The target was a DUF4406 domain-containing protein, a member of a family named for a domain of unknown function. The site was a mostly helical surface, bordered by loops and a strand, with charged residues around a hydrophobic center.

Target sequence: MRVYISGPITGTEDYQERFAKAQEHLESQGYTVINPALVDMIMPADATYDEYMCVDYCLLDMCDTIYMLEGWEKSPGANRELGFALAKHHTIMRENVK

The starting design was a 73-residue minibinder: SNVIPSIEDYVKERAQGLKDDLTAAANAGDSDEVDEVVGLGKDFFDTLIFYPPKNGYKALYQEFLDLWEELVN

The two are predicted to dock like this:
């Protein structure tokens, strides 16, 4: 299984740490993880929101599972990714949610 | 039994959450929160309905938009 991590990035100062912790957790469970927070390391300084989303949709499409971090409900990007994932019939997982 | 919810169940759950948030924001008179919730709803539904032939969800999107118009007007 390949798992894409989705959650708040814009306006969230600790997002790289939260995504990294989620990645470590999922890998410890035996999943292969795609962490889109790492995309920032390869994008040019003037990359647009649409350019980031384009890359992220490709990464999400490579996965069969989306892992929704706490706070995703208020994240525009995470809401777009959830709609995409549901349309593509991804398995939905949620961080620490009943 | 305790099976994983269907895709349709997840869609309905998110749609209901957006409707509840929109109603709460409108009832509180919080126009900034109304605008935020509408934006989040558009973000979700725009990608959800992009991939036909599963466009039964267009009606659900229209229900959310109709609620917005009802509550704001």
């Amino acid at each position: 299984m390949r798992v894409y991590i989705s959650g708040p990035i814009t306006g969230t100062e600790d997002y790289q740490e939260r995504f990294a912790k989620a990645q470590e957790h999922l890998e410890s469970q035996g999943y292969t993880v795609i962490n889109p927070a790492l995309v920032d390391m390869i994008m040019p300084a003037d990359a647009t929101y649409d350019e980031y989303m384009c890359v992220d949709y490709c990464l999400l499409d490579m996965c069969d599972t989306i892992y929704m971090l706490e706070g995703w409900e208020k994240s525009p990007g995470a809401n777009r990714e959830l709609g995409f994932a549901l349309a593509k019939h991804h398995t939905i997982m949620r961080e620490n949610v009943k | 039994s305790n099976v994983i919810p269907s895709i349709e169940d997840y869609v309905k759950e998110r749609a209901q959450g957006l409707k509840d948030d929109l109603t709460a924001a409108a009832n509180a008179g919080d126009s900034d929160e109304v605008d935020e919730v509408v934006g989040l709803g558009k973000d979700f539904f725009d990608t959800l309905i992009f991939y036909p032939p599963k466009n039964g969800y267009k009606a659900l999107y229209q229900e959310f938009l109709d609620l917005w118009e009802e509550l704001v007007n």

Every structure and effect described here came from comparing computed models of the complex, and nothing was measured.

The binder began with two helices against the site. From the first, I7, Y10 and V11 gathered around target L86, while E13 and R14 made polar contacts. The second ran along the target's helix, with L40 and D43 near target P76, F44, T47 and L48 around target G83, and Y51 against target F84 and K88. Substitutions below are always in the binder, and each was made on the running best.

Round 1 tried R14->F + D43->E, and its predicted effect was to weaken binding drastically. R14 had rested on target W72 and hydrogen bonded to N79 and the backbone of E73, while D43 had formed a salt bridge with target R80. Phenylalanine cannot donate those hydrogen bonds, and glutamate carries its charge farther out. The variant had no reliable placement on the target, and either substitution could have been responsible.

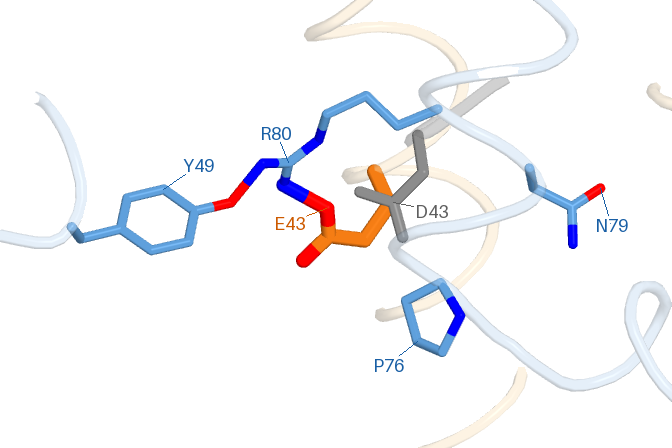
D43->E near target P76, N79 and R80, with the old side chain in gray, the new one in orange and target residues in blue. Each close-up shows one of several predicted models, with close polar atoms joined by dashes; the description keeps to bonds found in a majority of the models.

In round 2, the binder with E13->F + R14->Y was expected to bind far less avidly than the running best. E13 had paired with target R94, so two charged residues with polar partners became aromatic together. No dependable pose emerged. Tyrosine has a hydroxyl, but its rigid ring probably could not reproduce the reach and bonding geometry of arginine.

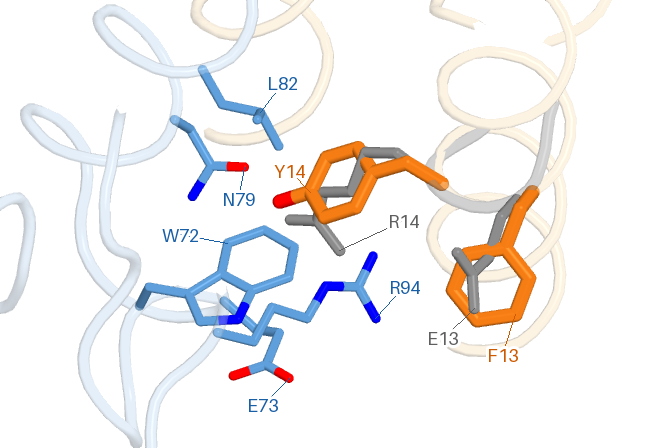
E13->F + R14->Y laid onto the earlier pose, with target W72, E73, N79 and R94.

After E13->H + L48->Q in round 3, the predicted affinity was much lower. Histidine lacks the negative charge that had attracted target R94. L48 had covered target G83, L86 and A87, a nonpolar patch where a glutamine amide would find few bonding partners. Both are plausible costs, though the complex was too uncertain to show new contacts.

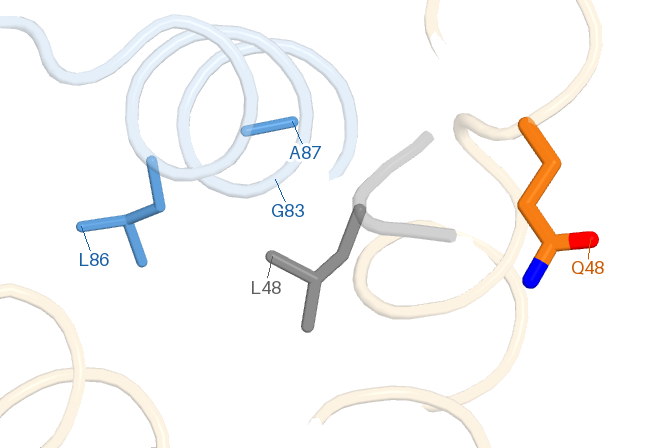
L48->Q laid onto the earlier pose, beside target G83, L86 and A87.

Round 4 tested S1->N, which in silico left affinity essentially unaltered. Neither serine nor asparagine kept up a contact with the target from this terminal loop, so exchanging one small polar residue for another had little to act on. The substitution was not kept.

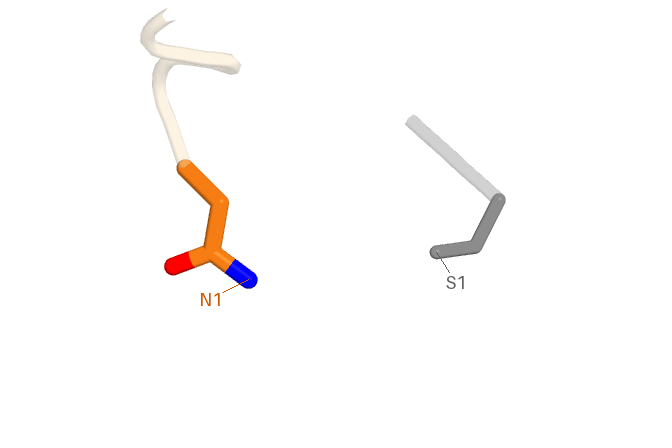
S1->N with the old binder laid onto the new pose and no target residue close enough to draw.

The predicted affinity conferred by F44->S + L48->I in round 5 trailed that of the running best by a wide margin. F44 had spread across target N79, L82, G83 and L86. Glycine has no side chain, so it leaves room on a helix for a neighboring ring to lie close, and serine is too small to fill such a space. Isoleucine also reshaped position 48. With no credible pose, their shares of the loss stayed unknown.

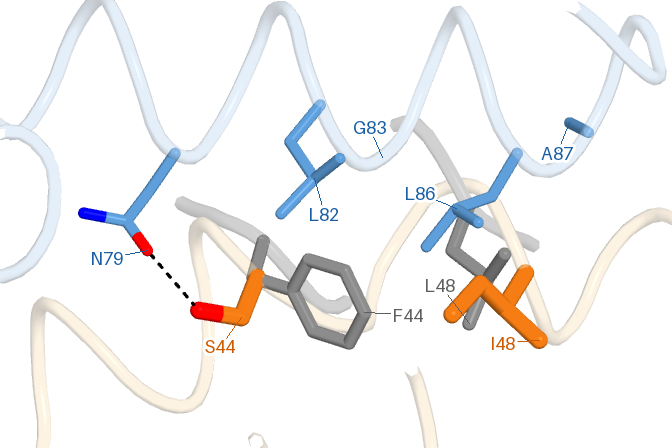
F44->S + L48->I beside target N79, L82, G83, L86 and A87.

Round 6's L48->V variant was thought to be less able to bind the target. Leucine had reached target G83, L86 and A87, whereas valine touched only G83. Since this was a lone substitution between hydrophobic residues, it suggested that the position needed leucine's length and shape as well as its nonpolar character.

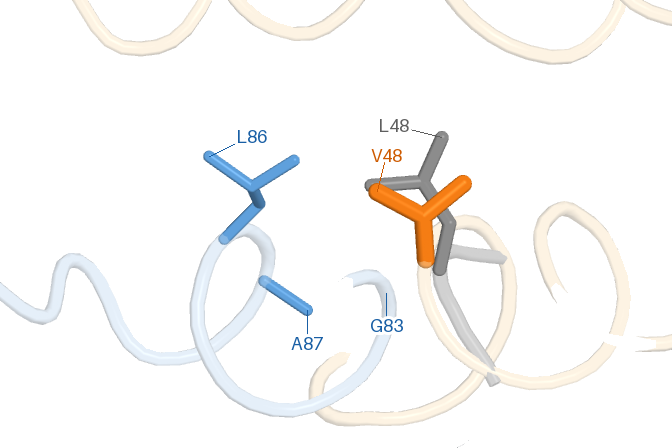
L48->V next to target G83, L86 and A87.

What K54->Y did in round 7 was weaken the modelled binding. The loop lysine had no lasting target contact, and tyrosine found one on target A87, while binder L40 picked up target S75. However, binder V11 lost target L86, and T47 lost its hydrogen bond to the backbone of target F84. The new contact at the rim may have come at the price of a poorer fit in the center.

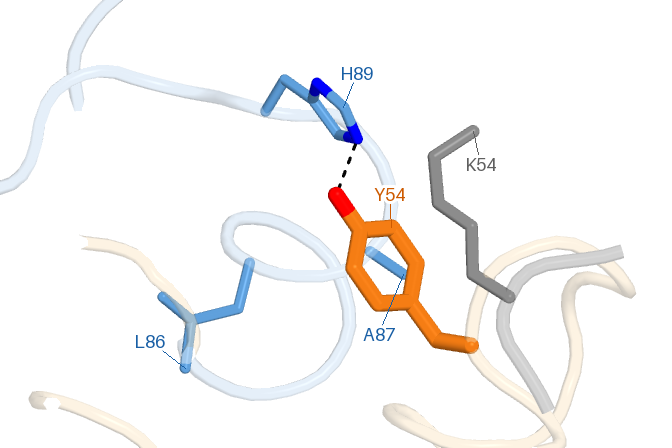
K54->Y near target L86, A87 and H89.

The binder with D43->E + L48->Y, in round 8, was predicted to bind much less avidly than the running best, and it found no settled position. Glutamate retained the charge facing target R80 but lengthened the side chain. Tyrosine put a bulky ring where leucine had fitted against target G83, L86 and A87. Crowding was a reasonable suspicion, though neither substitution was isolated.

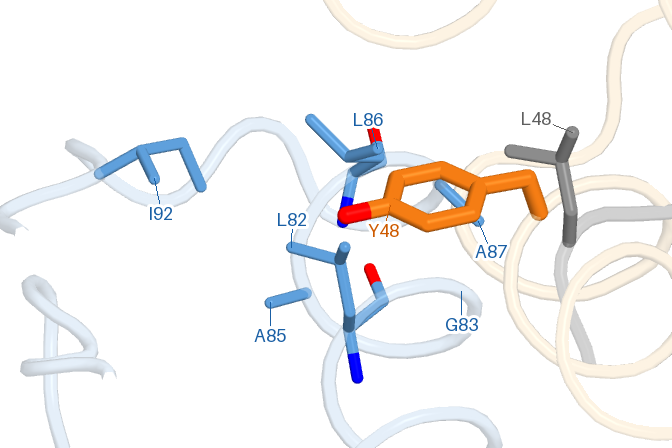
L48->Y laid onto the earlier pose, with target L82, G83, L86 and A87.

After V3->E + T47->V in round 9, the computed affinity was higher, and this became the running best. Position 3 had no persistent target contact as either residue. T47 had touched target Y57, R80, G83 and F84 and hydrogen bonded to the backbone of R80 and F84, while valine simply rested against R80 and F84.

Losing contacts does not explain a gain. Valine is about the size of threonine with a methyl in place of the hydroxyl, which may have suited the aromatic F84, but V3->E could also have contributed.

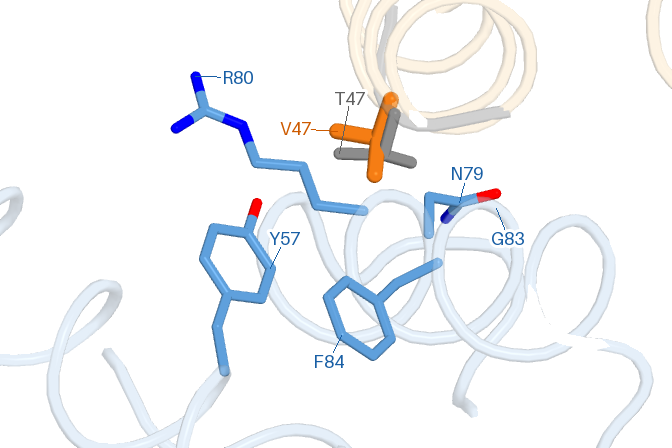
T47->V among target Y57, R80, G83 and F84.

In silico, round 10's R14->W + F44->L lowered affinity sharply and left no trustworthy pose. Tryptophan has a ring NH, but offers neither the flexibility nor the multiple donors that arginine had brought to target E73 and N79. Leucine stayed hydrophobic but gave up the broad ring that had lain over target G83. Either change might have been enough.

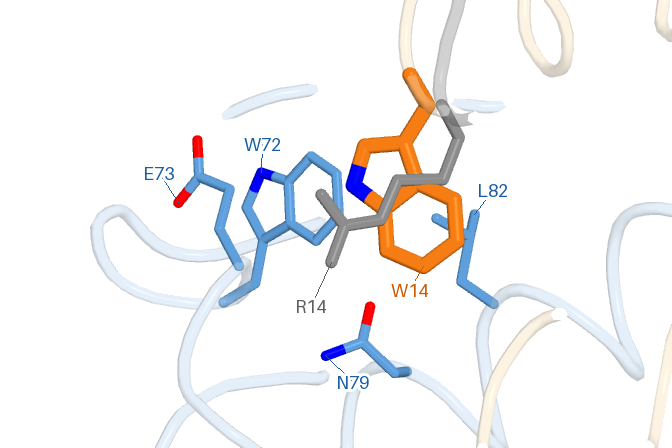
R14->W beside target W72, E73, N79 and L82.

For R14->F + D43->W in round 11, the modelled affinity fell far short of the running best's. The arginine's hydrogen bonding groups were removed again, and the small acid paired with target R80 became the largest aromatic residue. The binder could not be placed with any certainty, so added hydrophobic bulk did not appear to compensate.

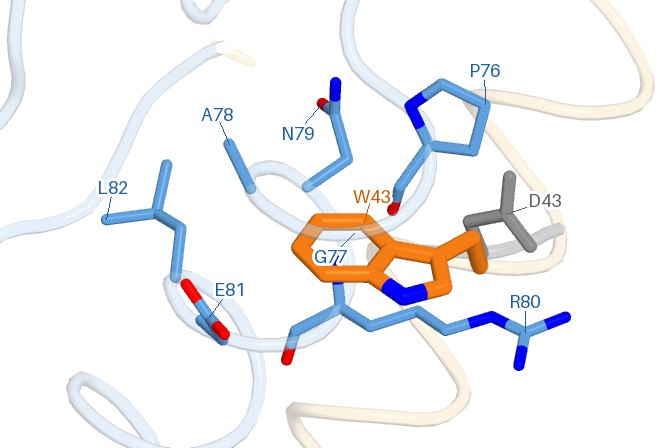
D43->W laid onto the earlier pose, near target P76, N79 and R80.

The R14->A + D43->E variant of round 12 was thought to be far less able to bind, and its pose was also unresolved. Alanine should crowd nothing, but it cannot reach target W72, E73 or N79. Large and small replacements for R14 had now fared alike, which pointed to the loss of arginine itself. Each had come with another substitution, though, so this remained an inference.

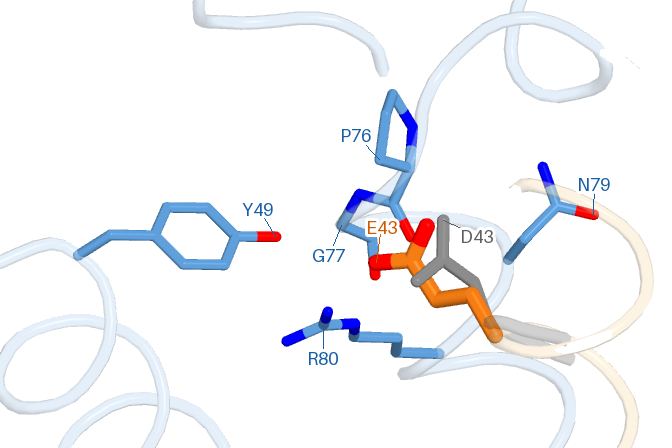
D43->E laid onto the earlier pose, with target Y49, P76, N79 and R80.

Round 13 brought F44->M + V47->M, whose computed effect was to weaken binding greatly. M44 retained only target N79, losing L82, G83 and L86. M47 reached more than valine had, adding target Y57 and G83 to R80 and F84. The loss of the ring's central packing seemed the likelier cause, in line with the other F44 variants, although the longer residue at 47 might also have shifted the helix.

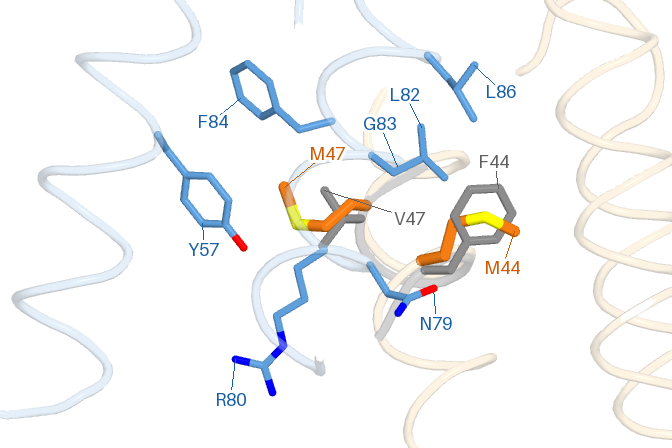
F44->M + V47->M against target Y57, N79, G83, F84 and L86.

In round 14, the binder with I7->L was expected to bind less avidly than the running best. Both isomers lay against target L86 and H89, so the contacts did not account for the drop. Isoleucine's branching close to the backbone may simply have fitted better.

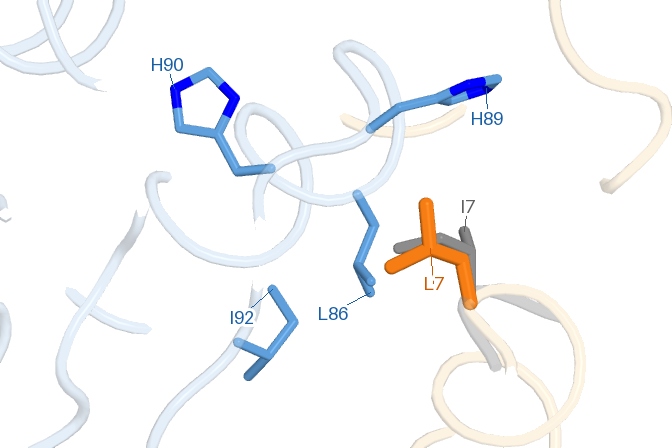
I7->L beside target L86, H89 and I92.

After round 15's L40->E + L48->N, the predicted affinity was far lower, with no convincing bound arrangement. L40 had leaned on target K74 and P76. Glutamate might in principle pair with that lysine, but it makes a poorer cover for proline. Asparagine meanwhile put a short polar group on the nonpolar patch under L48, so hydrophobic packing was probably lost at both positions.

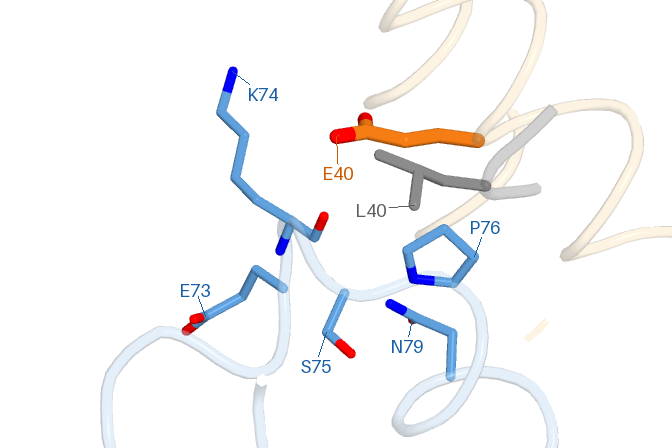
L40->E near target K74, S75, P76 and N79.

Round 16 tried D43->Y + V47->Q, which in silico made no real difference to affinity and was not kept. Y43 still touched target P76 and R80 but had no salt bridge, and binder D46 paired with R80 instead. Q47 held only target F84. Elsewhere, binder E13 lost target R94, F44 lost N79, and Y51 lost F84. Positions 43 and 47 thus appeared fairly tolerant, with a nearby acid perhaps standing in for D43.

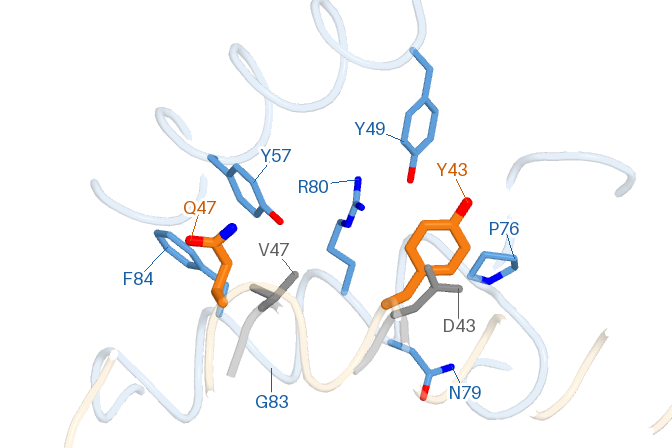
D43->Y + V47->Q with target Y57, P76, R80 and F84.

The predicted affinity conferred by N2->Q + D43->N in round 17 exceeded that of the running best, and both substitutions were carried forward. Position 2 had no regular target contact before or after. N43 stayed against target P76 and R80, exchanging the salt bridge for a hydrogen bond to the backbone of P76.

Asparagine is close to aspartate in size but can donate to a carbonyl, which may have helped, though N2->Q could not be ruled out. The gain came even though binder E13 was not seen pairing with target R94, nor V47 touching R80, nor Y51 touching F84.

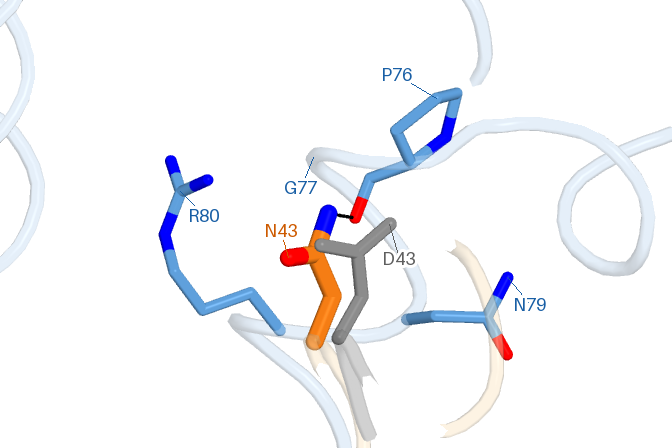
D43->N beside target P76, G77, N79 and R80.

Round 18's V47->I variant was thought to be about as able to bind as the running best. Both residues touched only target F84, so the extra carbon found no new partner. A salt bridge appeared between binder D46 and target R80 without an evident benefit, and valine stayed.

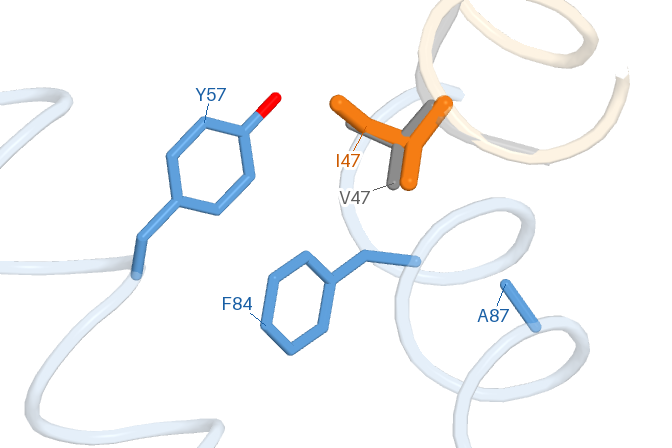
V47->I near target Y57, F84 and A87.

What P52->D did in round 19 was strengthen the predicted binding, and it was kept. Like proline, aspartate touched target A87, and it formed no salt bridge. Elsewhere, binder R14 gained target L82, L40 gained N79 and V47 regained R80, while Y51 lost a contact with A87. Releasing proline's constraint on the loop may have let the helices settle more closely.

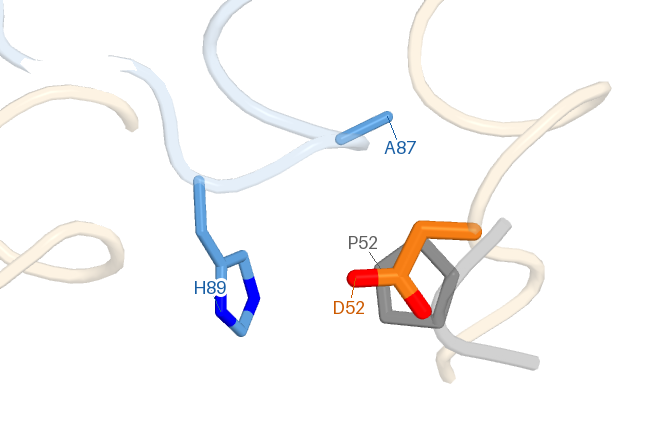
P52->D next to target A87 and H89.

The overall best design therefore carried N2->Q + V3->E + D43->N + T47->V + P52->D. It was predicted to bind far better than the start, with a confidently modelled interface.

Final sequence: SQEIPSIEDYVKERAQGLKDDLTAAANAGDSDEVDEVVGLGKNFFDVLIFYDPKNGYKALYQEFLDLWEELVN

In the model of this design, N43 hydrogen bonded to target R80 rather than P76, and the contacts of binder E13 with target R94 and Y51 with F84 were present again. Those details were best regarded as variable.

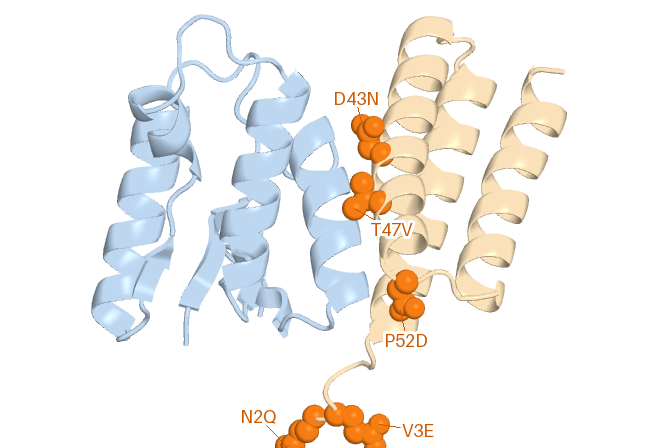
The final complex, with the target in pale blue, the binder in pale orange and side chains that differ from the start as orange spheres.

Taken together, the predictions favored a close hydrophobic fit over target L82, G83, L86 and A87. That meant phenylalanine at binder position 44, leucine at 48 and isoleucine at 7, with Y10 and V11, which were never varied, also surrounding target L86. At one end of that patch they favored keeping arginine at 14, to bond with target E73 and N79, and leucine at 40 against P76, although the evidence for these and for F44 came only from paired substitutions.

There was more freedom near target R80 and F84. The best design had a small neutral amide at binder position 43 and a compact nonpolar residue at 47, plus aspartate in place of the loop proline at 52. The salt bridges from binder positions 13 and 43 appeared dispensable. What the predictions argued against was replacing R14 or F44, making position 48 shorter, bulkier or polar, and adding a tyrosine at 54, where a new rim contact came with losses in the center.